Client: The target is a DinB-like domain-containing protein from Actinomycetota: MNTDEYLYFLDRAFGGMLAALTELGDQRANEAPPLTGANSPWAITYHCTQVAEYWIGHLIGGRSSDRDRAAEFTARGSIDELTRTVEEVKDQLRRDLSDFDPSAPLRNTPPADYEGPSRALTPIGVLLHVLEELAQHHGQVELTRDVLVRPTVGAAR

The starting minibinder is: MTEEEREIVIVVVKRLIRQMNIDIDPDDVDKMSDEALKELFRALAKMHGNKNNELLELVMKMIER

Folding the sequences together gives this model.
């Protein structure tokens, strides 16, 4: 697998999410749409940075992880802060994958409840999982934006 | 459906129609009854495959209440 090509597609997902946040602005990017259980576009995008750090940085790169998944969905901040976080994550992932060997064993144990094929998780499987999840959340962020900016009859003051 | 719920379903349906290149006039979506909108959303969500969008599951839960 060409890691530069992989990171290009990963960056497309992050770029799409950040573009949607920029259209919303700081305040609305941190709002959840009025659907029970929904998350703000900012929290979803931040969650994606933590997914990439855990699956690539920790399982492939061997870096330690103190990930708190539940806290990701209550996280908030400015779009500038999140943009910097995305850039830092991208730079780190490029380093993590600089010597990528698809035949090497993972450097940490994947979650026991990972949803995937019935066979052992491979380094390529990790990369595919991360891309699939980020692409999924990219679409979710765009749809969440559409709901947040929708024309409303009952929104009059 | 409440008016807010209807507004959400309309936005989501219009997005899915465009995204999936479905030949439905968006202006016609605005005119549908609540029942027709729910049926259209169910069909579009099923066609979409749901792999890539948790928000569609939340909308489904909303309209099935």
């Amino acid at each position: 697998m060409n890691t530069d090509e992989y990171l290009y597609f990963l960056d497309r997902a992050f770029g799409g999410m950040l573009a949607a946040l920029t259209e919303l602005g700081d305040q609305r990017a941190n709002e959840a749409p009025p659907l029970t259980g929904a998350n703000s576009p900012w929290a979803i995008t931040y969650h994606c940075t933590q997914v990439a750090e855990y699956w690539i940085g920790h399982l492939i790169g061997g870096r330690s992880s103190d990930r708190d998944r539940a806290a990701e969905f209550t996280a908030r901040g400015s779009i500038d802060e999140l943009t910097r976080t995305v850039e830092e994550v991208k730079d780190q992932l490029r380093r993590d994958l600089s010597d990528f060997d698809p035949s090497a064993p993972l450097r940490n144990t994947p979650p026991a409840d990972y949803e995937g094929p019935s066979r052992a998780l491979t380094p390529i499987g990790v990369l595919l999982h991360v891309l699939e999840e980020l692409a999924q959340h990219h679409g979710q962020v765009e749809l969440t934006r559409d709901v947040l900016v929708r024309p409303t009859v009952g929104a009059a003051r | 459906m409440t008016e807010e719920e209807r507004e959400i379903v309309i936005v989501v349906v219009k997005r899915l129609i465009r995204q999936m290149n479905i030949d439905i006039d968006p202006d016609d979506v605005d005119k549908m009854s609540d029942e027709a909108l729910k049926e259209l959303f169910r069909a579009l969500a099923k066609m979409h495959g749901n792999k890539n969008n948790e928000l569609l599951e939340l909308v489904m839960k909303m309209i099935e209440r």

Where do they meet?

Consultant: Binder helices 1 and 4 and the loop before helix 4 meet a target helix bearing Q136, Q140, L143 and D146, plus target loops around L35 and R150. All structures and effects on binding discussed here are computational estimates, not measurements. Every change is to the binder, starting from the best design so far, the reference.

Client: Take L to A at position 58 and V to I at position 59. Both old residues touch target L35, and L58 also meets target A38. Would this improve our hit?

Consultant: Yes, a large predicted improvement, making this the reference. A58 keeps target L35, I59 grazes it, and binder E54 gains a hydrogen bond to target Q140. Helix 4 may settle better, though neither change can be credited alone.

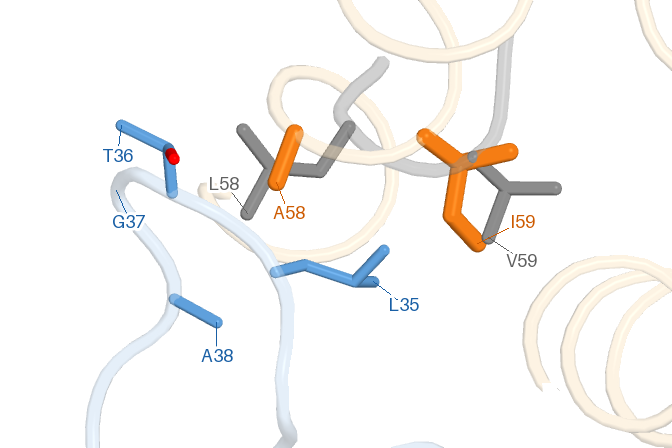
L to A at position 58 and V to I at position 59, with old side chains gray, new ones orange and target residues, including L35 and A38, blue. These views use one predicted model apiece and draw its polar contacts as dashes; a bond that most other predictions lack is treated as absent in the text.

Client: E3 brushes target V153, while E4 touches target P34 and forms a salt bridge with target R150. With E to T at position 3 and E to W at position 4, would binding stay the same?

Consultant: No, predicted binding drops sharply. T3 still brushes V153, and W4 rests on target P34 and L35. That nonpolar contact probably cannot replace the lost charge pair.

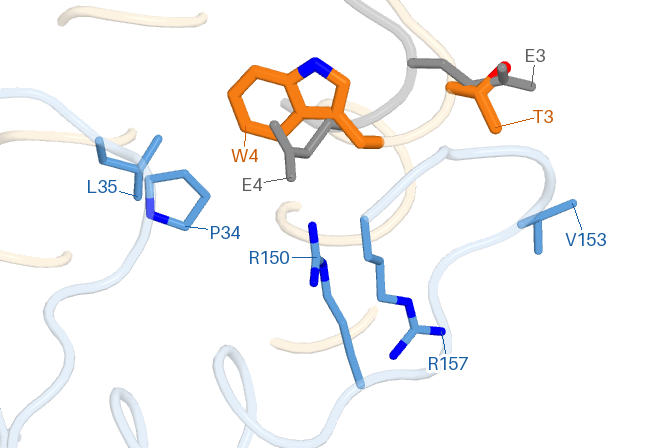
E to T at position 3 and E to W at position 4, near target P34, R150 and V153.

Client: Would E to K at position 54, replacing the hydrogen-bond partner of target Q140, outcompete the reference?

Consultant: No, it is predicted to lose. K54 only skims target G37, N39 and Q140, and binder N52 loses contacts with target Q136 and H137. Lysine cannot accept a hydrogen bond as glutamate does, which may matter.

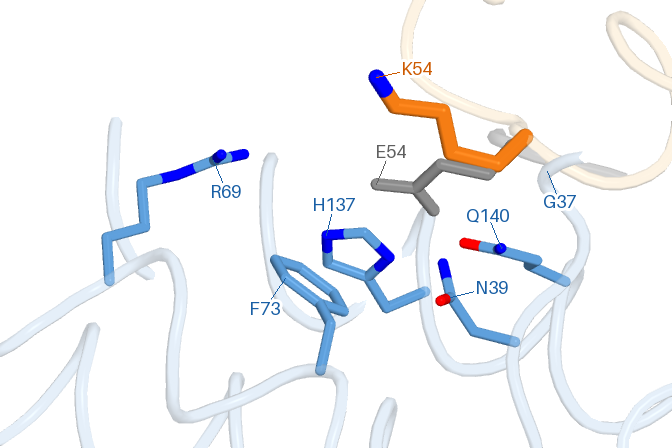
E to K at position 54, near target G37, N39 and Q140.

Client: V11 sits against target D146, V147 and R150, and I59 grazes target L35. Would V to W at position 11 with I to V at position 59 be an improvement?

Consultant: No, a large predicted setback, with no reliable bound arrangement. Tryptophan may be too bulky there, but there are no contacts to confirm that.

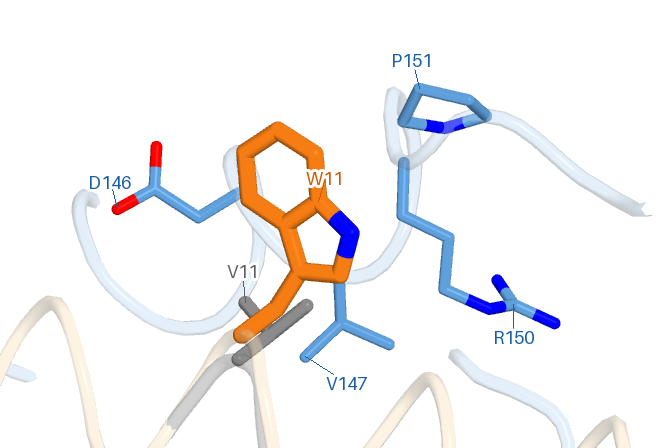
V to W at position 11, near target D146, V147 and R150.

Client: E4 meets target P34 and R150, and A58 meets target L35. Would binding hold steady with E to L at position 4 and A to L at position 58?

Consultant: No, it is expected to decrease. L4 keeps P34 but loses the salt bridge, L58 shifts onto target G37 and A38, and binder E54 loses its hydrogen bond. Either polar loss could contribute.

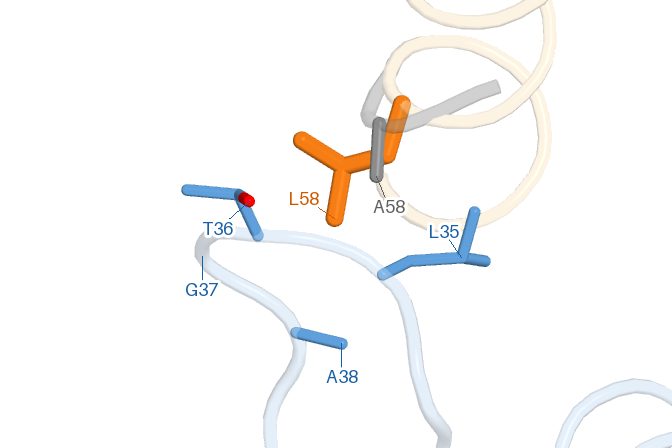
A to L at position 58, near target L35, G37 and A38.

Client: Would V to A at position 11 with A to V at position 45 beat the reference? V11 touches target D146, V147 and R150; A45 has no stable contact.

Consultant: No, it is predicted to lose badly. Neither new residue holds a target contact. Alanine is probably too short to fill valine's place.

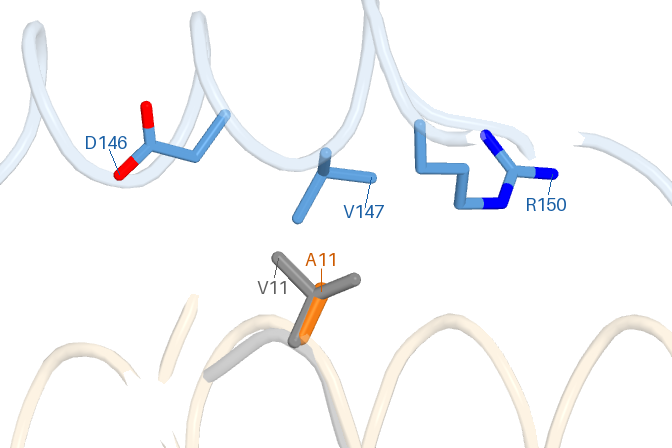
V to A at position 11, near target D146, V147 and R150.

Client: Would V to A at position 11 improve our hit alongside N to D at position 50, where asparagine touches target Q136?

Consultant: No, the computed setback is large. A11 only grazes target D146 and R150. D50 keeps Q136, but binder N52 loses its hydrogen bonds to target Q136 and H137. Both alanine variants suggest valine's packing matters, though neither isolates it.

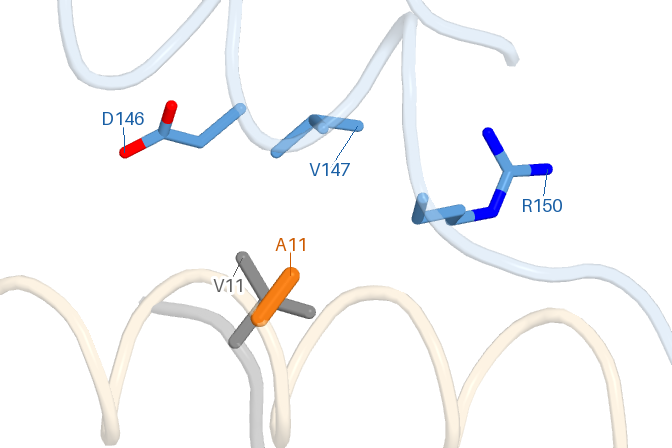
V to A at position 11, beside target D146, V147 and R150.

Client: E54 hydrogen-bonds to target Q140. If E to W at position 54 were the only difference, would binding remain the same?

Consultant: No, predicted binding increases, and this becomes the reference. W54 lies against target H47, F73, H137 and Q140. Its broad ring likely fills an aromatic patch that glutamate and lysine leave uncovered.

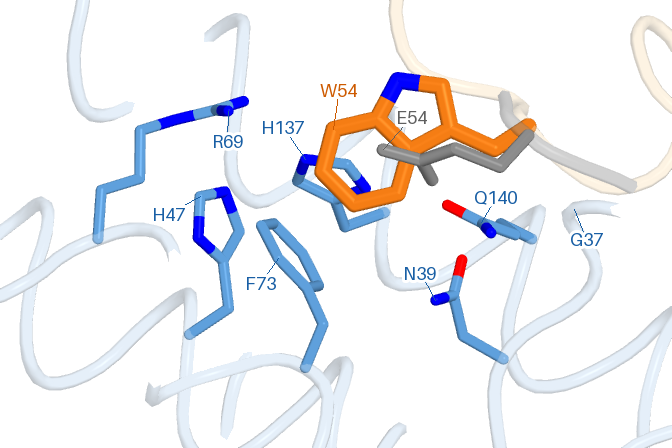
E to W at position 54, near target H47, F73, H137 and Q140.

Client: Neither V13 nor A45 steadily touches the target. Would V to I at position 13 with A to V at position 45 outcompete the reference?

Consultant: Yes, it is predicted to, and both changes carry forward. Neither makes a stable contact, but binder E7 gains contacts with target T152 and V153, and the W54 backbone hydrogen-bonds to target Q140. Better packing within the binder is a possible indirect cause.

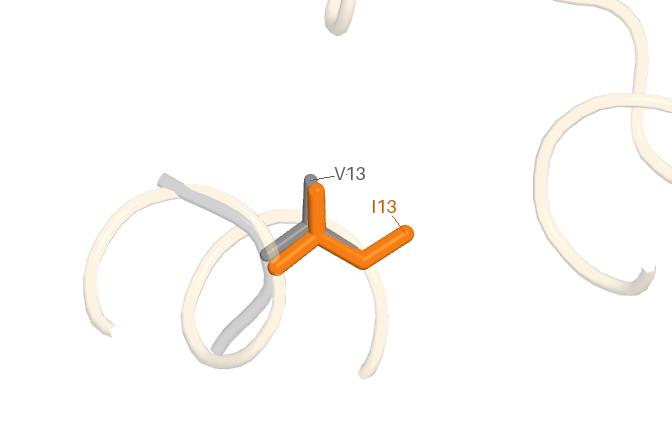
V to I at position 13, with no target residue close enough to draw.

Client: H48 and E57 also lack stable contacts. Would H to Y at position 48 with E to I at position 57 be a step up?

Consultant: No, a predicted setback. Both remain off the interface. Binder L16 gains target L143, while W54 loses its backbone hydrogen bond, perhaps because helix 4 shifts.

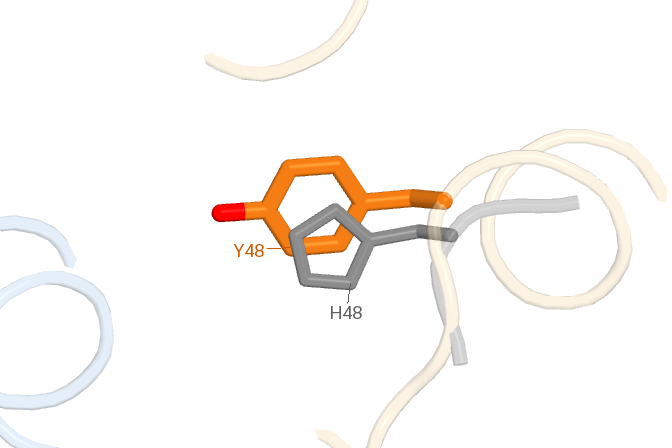
H to Y at position 48, with no target residue close enough to draw.

Client: N50 now has no lasting target contact. Would N to D at position 50 alone leave binding unchanged?

Consultant: No, modelled binding decreases. D50 meets target Q136, but binder K51 loses that contact and its salt bridge to target E132. The added negative charge may divert the neighboring lysine.

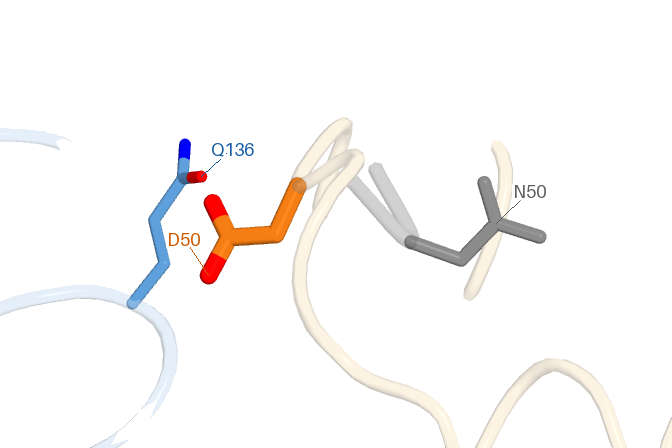
N to D at position 50, near target Q136.

Client: P26 is off the interface, while W54 now touches target N39, I44, H47, F73, H137 and Q140. Would P to L at position 26 with W to K at position 54 beat the reference?

Consultant: No, it is expected to lose heavily. L26 stays off the interface, and K54 merely brushes target G37, N39 and Q140. Lost ring packing is the likelier cause.

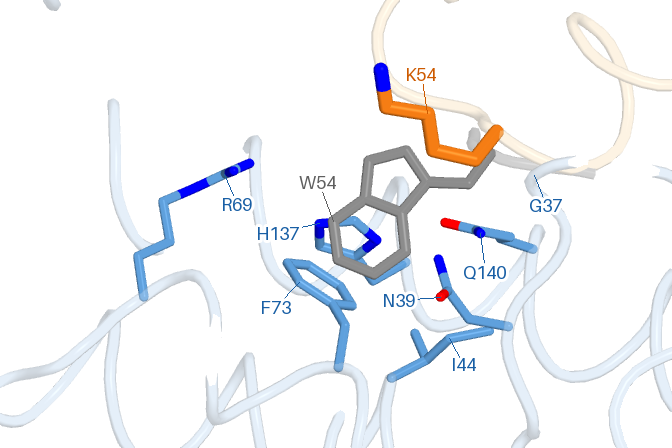
W to K at position 54, near target N39, F73 and Q140.

Client: Would pairing W to K at position 54 with M to L at position 20 improve our hit? M20 has no stable target contact.

Consultant: No, another large predicted setback. L20 gains no contact, and K54 again leaves the aromatic patch uncovered, pointing to the shared change.

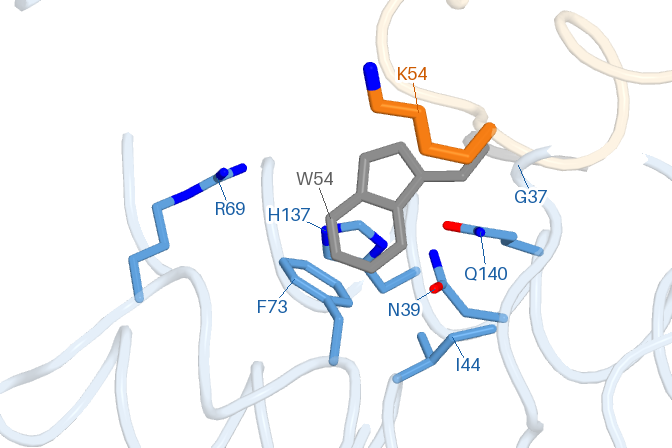
W to K at position 54, near target I44, F73 and H137.

Client: With only W to K at position 54, at that same patch, would binding stay the same?

Consultant: No, predicted binding falls steeply, so this change suffices. K54 makes only glancing contacts, binder K51 loses its salt bridge, and binder V11 loses target V147. Tryptophan seems to anchor the wider interface.

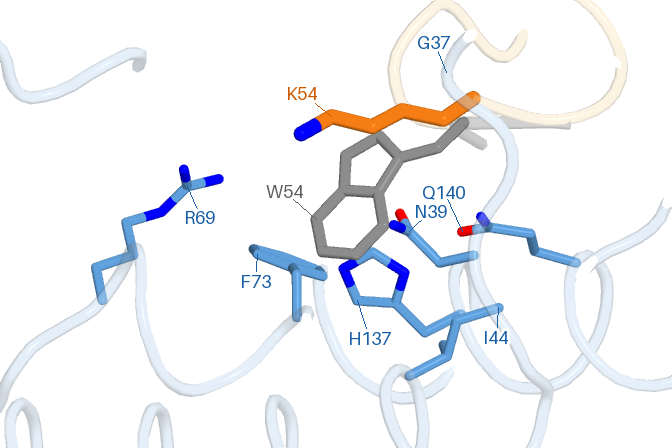
W to K at position 54, beside target N39, H137 and Q140.

Client: Would H to Y at position 48 with N to D at position 50, both replacing residues without lasting contacts, outcompete the reference?

Consultant: No, it is predicted to lose. Y48 stays off the interface, and D50 hydrogen-bonds to target Q136, which binder K51 no longer touches. Binder E7 also loses target T152. The new bond apparently does not compensate.

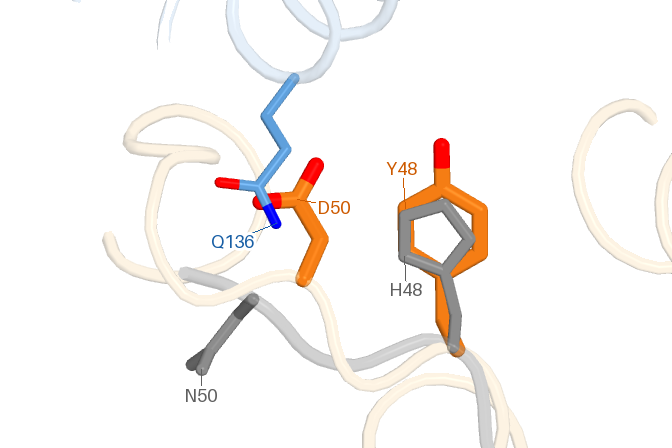
H to Y at position 48 and N to D at position 50, with target Q136.

Client: K51 meets target E132 and Q136, and W54 covers the aromatic patch. Would K to P at position 51 with W to Q at position 54 be an improvement?

Consultant: No, a large computed setback. P51 only grazes Q136, while Q54 hydrogen-bonds to target N39 and Q140 and touches target F73. Those bonds probably cannot replace both ring and salt bridge.

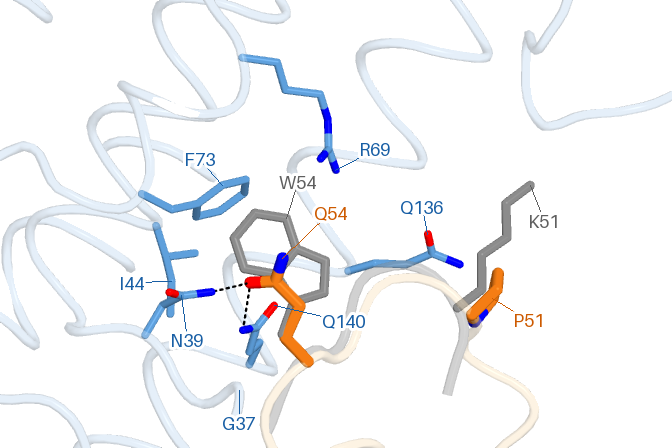
K to P at position 51 and W to Q at position 54, near target N39, F73, Q136 and Q140.

Client: Which design comes out best?

Consultant: The one carrying I13, V45, W54, A58 and I59, predicted to be far better than the start, with a confidently modelled interface: MTEEEREIVIVVIKRLIRQMNIDIDPDDVDKMSDEALKELFRALVKMHGNKNNWLLEAIMKMIER

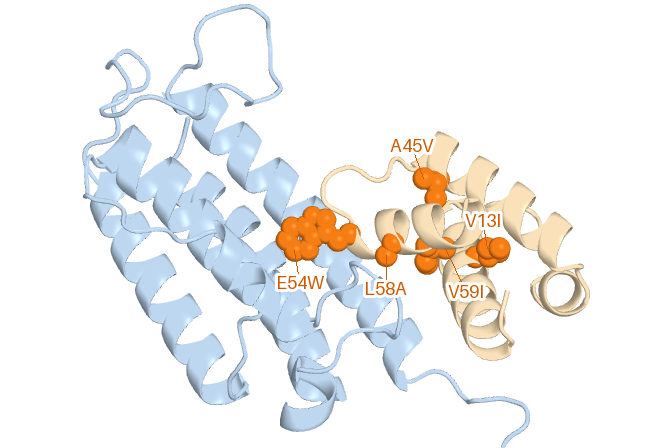
The final complex, with the target pale blue, the binder pale orange and side chains differing from the start as orange spheres.

Client: What does this target want from a binder?

Consultant: On binder helix 1, the predictions favor acidic E4 and E7 beside target R150, basic R15 beside target E142 and D146, and medium-sized nonpolar I8 and V11 against target V147. In the binder loop, they favor positive K51 near target E132 and polar N52 bonding to target Q136 and H137. On helix 4, they favor a large aromatic at position 54, leucines 55 and 56 against target L143, and small A58 with nonpolar I59 and M62 around target L35. Several of these positions are never varied, so their roles rest on contacts alone.

The clearest things to avoid are lysine at position 54 and aspartate at position 50. Paired changes also argue against removing the acid at position 4 or making position 11 much larger or smaller.